# Minibinder designs against a mycothiol acetyltransferase from Bacillota

Target sequence: MEIGEADEISRIYAASWKYAYRGMVPQAYLYELSELRWSPFLAENPSNSFVLLERGEYIGTSSISPARDEKMAGWGEIISLYLLPEYFGKGYGKVLFQNSVQELNRRGFARIYLWTLEDNQRAIRFYEKLGFTNDGGTISCKIGGKALTEVRYILIGD

Starting binder sequence: MRKEKFKIKRKGYGKDGKLYDFVYTPFEDENGEDYYELYVIEDGKEIYLDKSKKKKDLVNKYTN

All structures and outcomes here are model predictions, and none has been tested at the bench.

Design 1. Following V59Y, the complex is predicted to show impaired binding. In the starting binder, which is the first template, V59 sits on the helix and rests against target R106. Tyrosine keeps that contact and adds a hydrogen bond to target N99, so the contacts do not explain the loss. V59 stays.

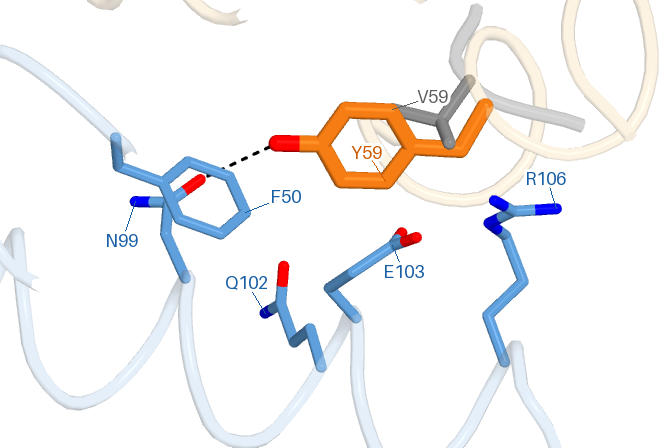
V59Y beside target N99, Q102 and R106, with the old side chain in gray, the new one in orange and target residues in blue. Here and below, any dashes link polar atoms that lie close in one sampled model; only those that persist from model to model count as bonds in the text.

Design 2. Here's my read on F6Y with L38A: probably no real difference in predicted affinity. On the binder's first strand, either aromatic ring at position 6 lies against target L52, Y92 and V95. Position 38, on the third strand, has no lasting contact before or after. The template is unchanged.

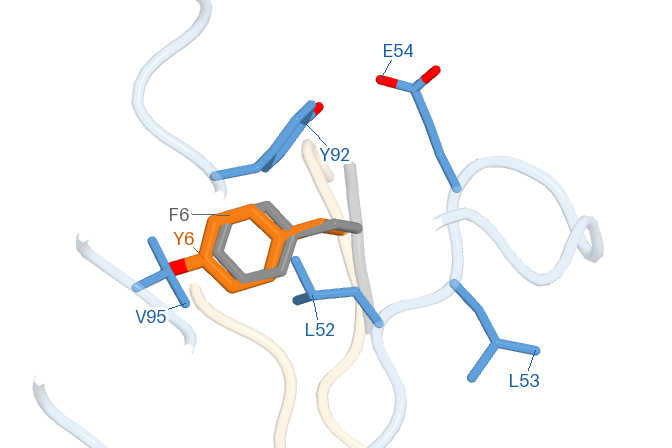
F6Y near target L52, Y92 and V95.

Design 3. With E4D, predicted affinity will probably stay put. The mutation shortens an acidic loop residue, and neither form engages the target steadily. It is not kept.

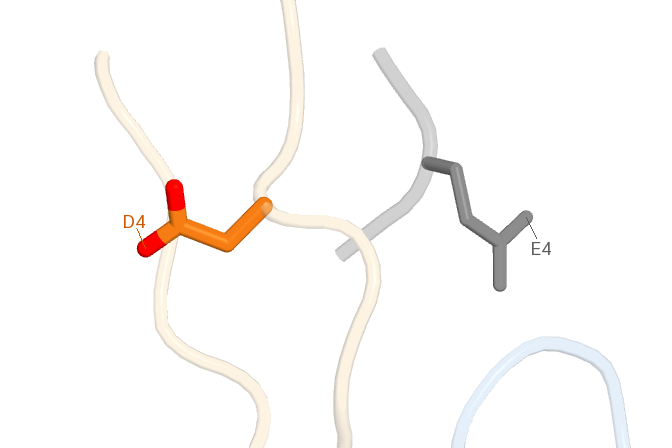
E4D, with the old binder laid onto the new pose and no target residue close enough to draw.

Design 4. Following E4A, F6Y, I8L and L38A, the modelled complex shows improved binding. Positions 4 and 38 remain out of steady contact, and Y6 keeps the partners of F6. On the first strand, I8 touches target L52 and V95, whereas L8 touches L52 and N99. Binder K9, K55 and T63 gain contacts with target V51, Q102 and R106 respectively, while binder R10 loses its hydrogen bond to the target S47 backbone and its packing against E103. Since F6Y with L38A makes little difference alone, I8L is a plausible cause, though this design does not isolate it. All four mutations enter the template.

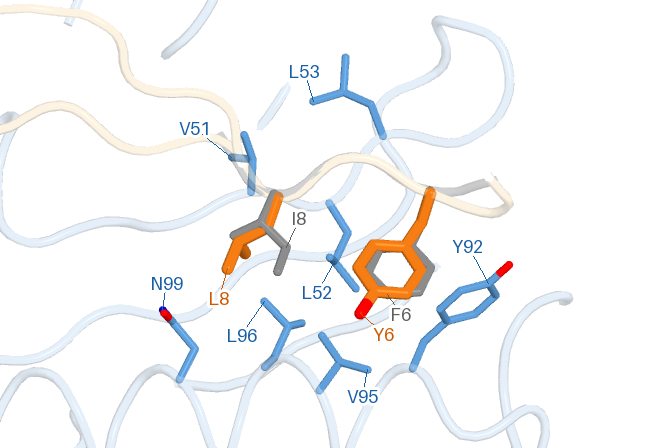
F6Y and I8L near target L52, Y92, V95 and N99.

Design 5. My read on L8I: probably a large loss in predicted affinity. Undoing this one mutation leaves no reliable binding pose, so leucine matters in this template. Isoleucine branches closer to the backbone and may fit less well between target L52 and N99. The starting binder does dock with I8, however, so the severity seems to depend on the surrounding sequence. L8 stays.

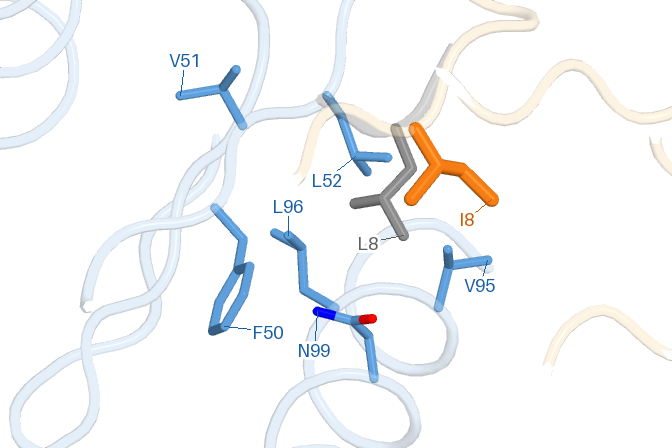
L8I laid onto the template's pose, near target F50, L52, V95 and N99.

Design 6. With P26A, affinity for the target is expected to increase. Position 26 lies on the second strand and has no steady target contact as either residue, but the backbone of binder K5 gains a hydrogen bond to target Y92. Proline lacks the amide hydrogen used in strand pairing, so alanine may help indirectly by making the binder's sheet more regular. This becomes the template.

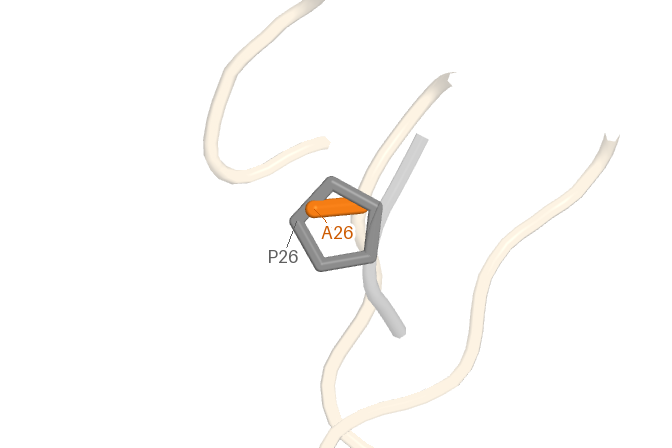
P26A, with no target residue close enough to draw.

Design 7. Following Y6W, R10E, Y13L and K55D, predicted binding is impaired. W6 keeps the partners of Y6. The charge reversal at position 10 trades a salt bridge with target E103 for one with R106 and adds a hydrogen bond to N99, but leaves an acid beside E103. Binder Y13 only grazes target S47, whereas L13 reaches E103 and R107. On the helix, D55 lacks the lysine's hydrogen bond to target N99. The pose shifts: binder K11 leaves target M1 and P46 for E2, S47 and R107, and the bond from binder K5 to target Y92 disappears. No single mutation can be blamed, and none is kept.

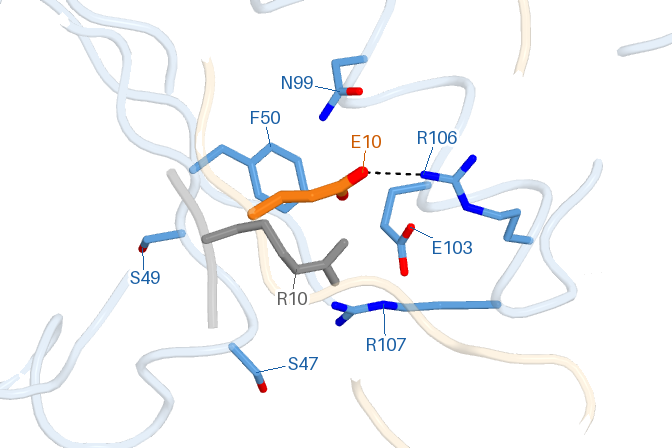
R10E near target F50, N99, E103, R106 and R107.

Design 8. Here's my read on K3Y, Y6L, K7Q and D21E: probably a large drop in computed affinity. Y3 removes a positive charge near target R55 but hardly touches it. L6 keeps the tyrosine's partners and adds target E54, Q7 keeps the backbone bond to target L53, and E21 remains near the like charge of target E5. The losses lie elsewhere on the first strand, where binder K5, L8 and K9 give up contacts with target Y92, L52 and V51 respectively, although K9 gains a hydrogen bond to target Y58. Losing the ring at position 6 may unsettle the strand, but it is only one of four changes. The template stands.

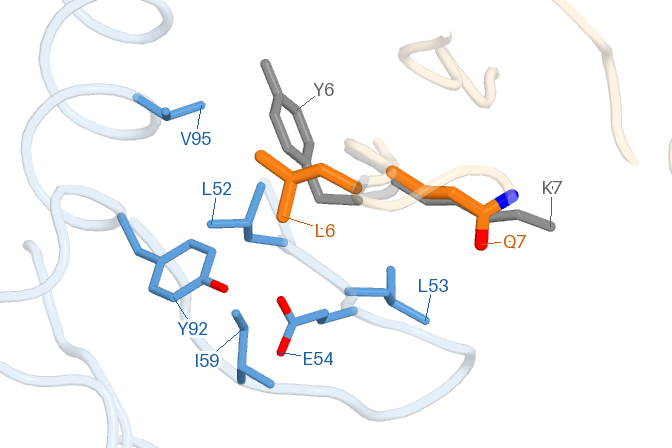
Y6L and K7Q near target L52, L53, E54, Y92 and V95.

Design 9. In the event of G44D, predicted affinity stays about the same. This binder loop position makes no sustained contact with or without the acidic side chain. The mutation is not carried forward.

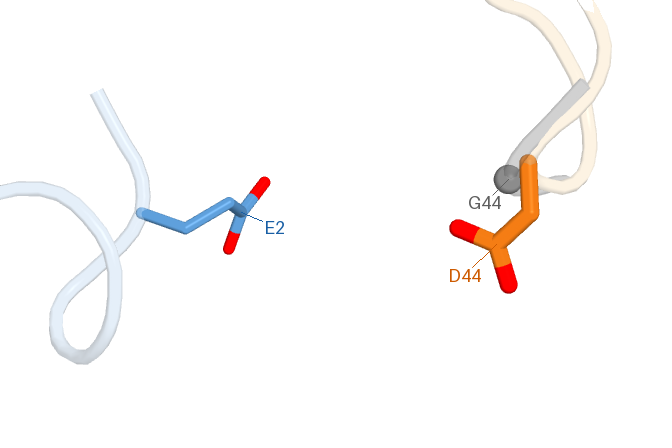
G44D with target E2.

Design 10. Following K7M, F22I, T63E and N64L, the complex is predicted to bind far less well, and no dependable pose emerges. In the template, K7 pairs with target L53 through the backbone, F22 has no steady target contact, and the tail residues T63 and N64 both touch target R106. A disturbed binder sheet or tail could be responsible, but the four effects cannot be separated. All are dropped.

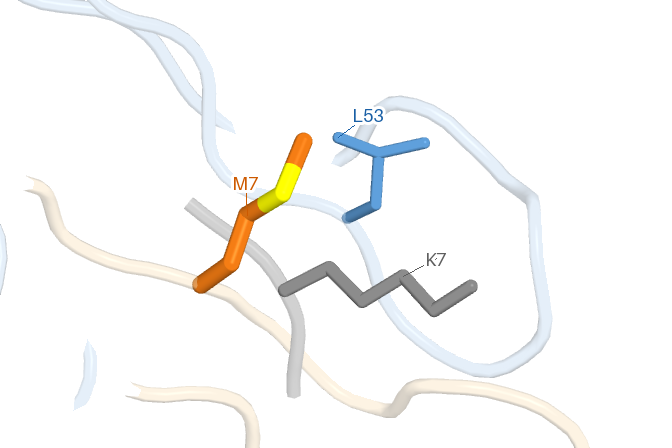
K7M beside target L53.

Design 11. My read on K11M with K55N: probably a gain in predicted affinity. M11, on the first strand, lies against target M1 and P46 as the lysine does, and N55 preserves the helix's hydrogen bond to target N99. Binder L8 now also reaches target F50. An uncharged methionine may suit its nonpolar neighbors better, and asparagine offers a hydrogen bond from a shorter, neutral side chain, but neither is tested alone. Both join the template.

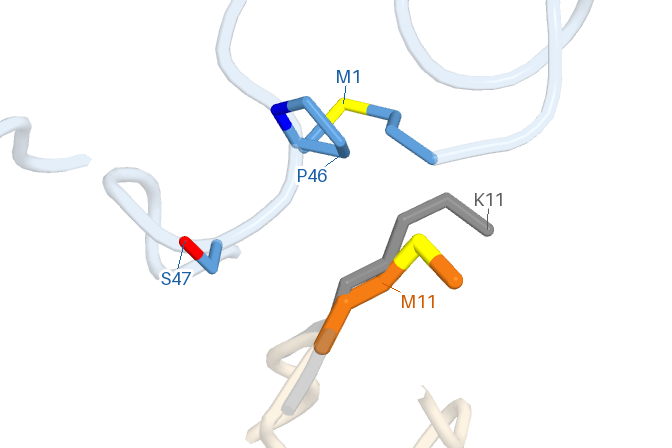
K11M near target M1, P46 and S47.

Design 12. With L8N, affinity is expected to fall sharply, and the model cannot place the binder with confidence. Asparagine is close to leucine in shape but polar, which suggests that the patch formed by target F50, L52 and N99 needs a nonpolar surface as well as a suitable shape. L8 stays.

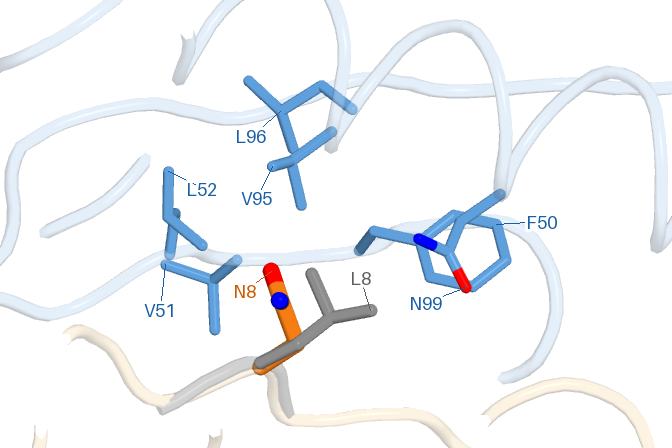
L8N laid onto the template's pose, near target F50, L52 and N99.

Design 13. Following L8G, L19D, K56R and V59M, predicted binding is severely impaired, with no reliable pose. Glycine removes the side chain that covers target F50 and L52, and D19 puts a charge where leucine brushes target P46 and S47. The helix mutations alter residues that rest on target Q102 and R106. Given the single mutations at position 8, L8G is the likeliest cause, though it is not isolated. None is kept.

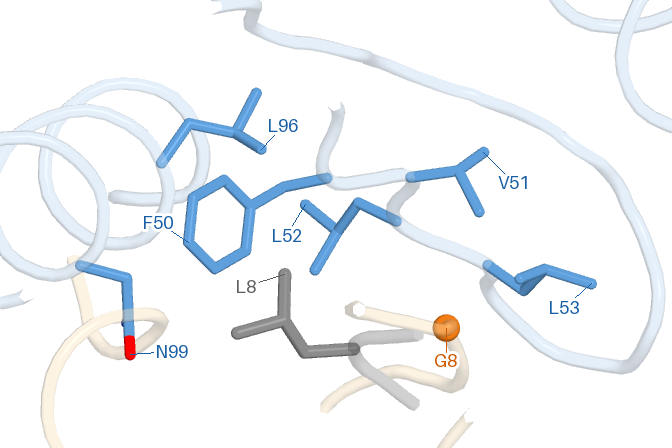
L8G laid onto the template's pose, near target F50, L52 and N99.

Design 14. Here's my read on R10H: probably no real change in predicted affinity. Arginine forms a salt bridge with target E103 but sits near the positive R106 and R107. Histidine gives up both the attraction and the repulsion, packs against target F50 and E103, and bonds to the S47 backbone. Binder T63 gains a hydrogen bond to target R106, while binder N55 loses its bond to target N99. These exchanges may roughly cancel, and R10 remains.

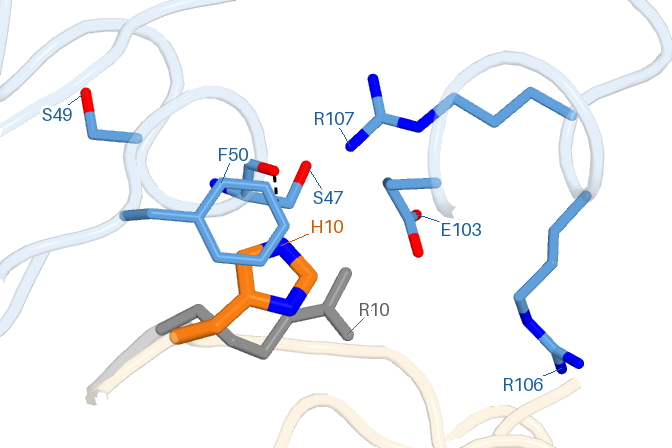
R10H near target S47, F50, E103, R106 and R107.

Design 15. With Y6R and L8M, computed affinity decreases greatly, and no trustworthy pose remains. Arginine brings a charge to the largely nonpolar patch of target L52, Y92 and V95, while methionine replaces the branched leucine with a more flexible chain. Either or both could be responsible. The template is unchanged.

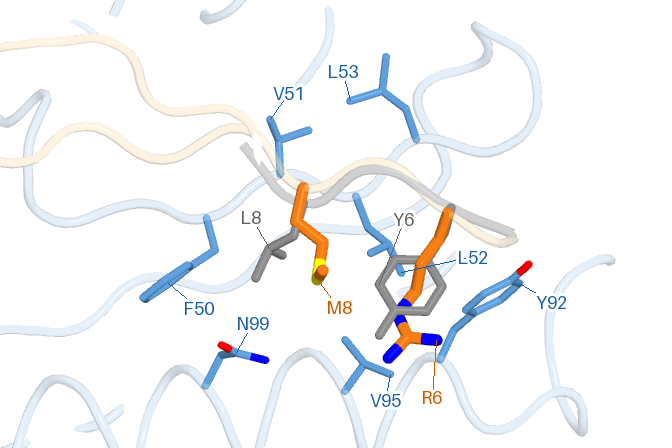
Y6R and L8M laid onto the template's pose, near target F50, L52, Y92, V95 and N99.

Design 16. Following K7E, the modelled complex shows essentially unchanged binding. Position 7 holds target L53 by a backbone-to-backbone hydrogen bond, which survives the charge reversal and probably explains the tolerance. Binder V59 loses touch with target R106, and binder K3 no longer sits close to target R55. K7 stays.

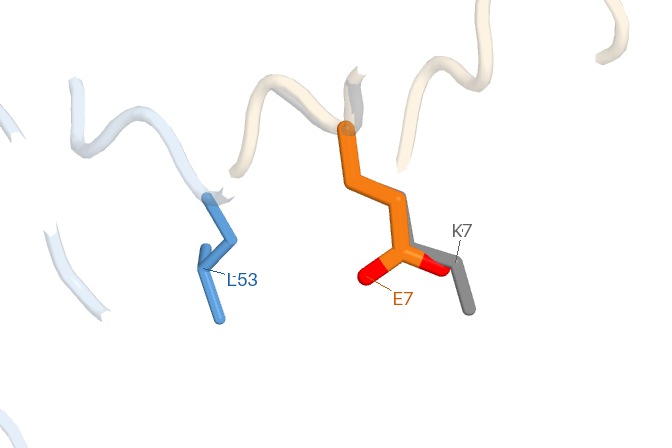
K7E beside target L53.

Design 17. My read on L8K with L19F: probably a large loss in predicted affinity. The model finds no convincing pose. Lysine brings a charge to the site over target F50 and L52, while phenylalanine enlarges a second-strand residue that only skims target P46 and S47. L8K fits the pattern at position 8, although L19F may contribute. Neither is kept.

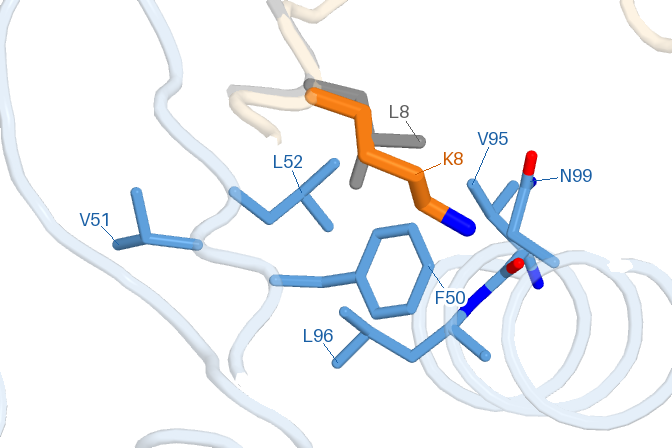
L8K laid onto the template's pose, near target F50, L52 and N99.

Design 18. In the event of T63V, predicted affinity will probably hold steady. Replacing the hydroxyl with a methyl turns a glancing contact with target R106 into closer packing, but this extra contact in the binder's tail brings no clear benefit. T63 stays.

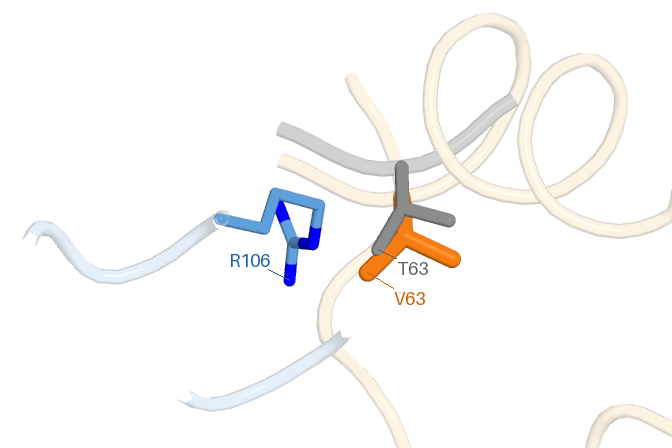
T63V beside target R106.

Design 19. Following L8Y, the complex is predicted to show impaired binding. Tyrosine keeps the contacts with target F50, L52 and N99, and binder D21 gains a hydrogen bond to the backbone of target M1. The ring may offer enough nonpolar surface to preserve a pose while fitting less well than leucine, though the contacts alone do not show why. L8 stays.

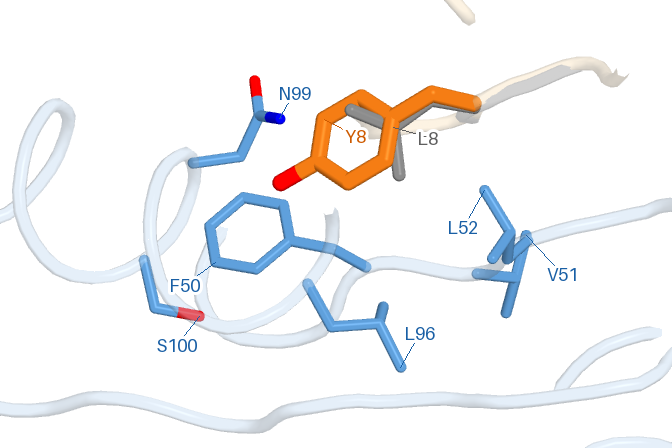
L8Y near target F50, L52 and N99.

The best binder is design 11, which carries E4A, F6Y, I8L, K11M, P26A, L38A and K55N. Its interface is modelled with confidence, and it is predicted to bind far better than the starting binder.

Final binder sequence: MRKAKYKLKRMGYGKDGKLYDFVYTAFEDENGEDYYEAYVIEDGKEIYLDKSKKNKDLVNKYTN

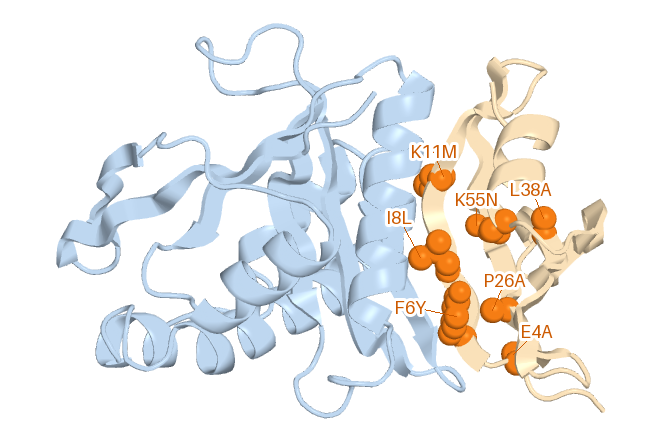
The final complex, with the target in pale blue, the binder in pale orange and side chains that differ from the start as orange spheres.

The predictions favor a binder whose first strand pairs with the target's strand, through backbone bonds from binder positions 7 and 9 to target L53 and V51. Position 8 is the most demanding site tested, and leucine suits its place against target F50, L52 and N99 best. Position 6 accepts phenylalanine or tyrosine against target L52, Y92 and V95. Binder K9 supplies a salt bridge to target E5, although no alternative is tested. Position 7 tolerates either charge, and position 10 takes arginine or histidine. Methionine at 11, against target M1 and P46, is favored together with asparagine at 55, facing target N99. Valine is preferred to tyrosine at 59, beside target R106, and alanine to proline at 26, away from the interface.

The predictions argue against isoleucine, asparagine and tyrosine at position 8. Glycine, methionine and lysine there, tryptophan, leucine and arginine at position 6, and glutamate at position 10 also warrant caution, although each appears only alongside other mutations. Extra contacts around the edge of the site are not enough to improve predicted binding, so the fit of the first strand comes first.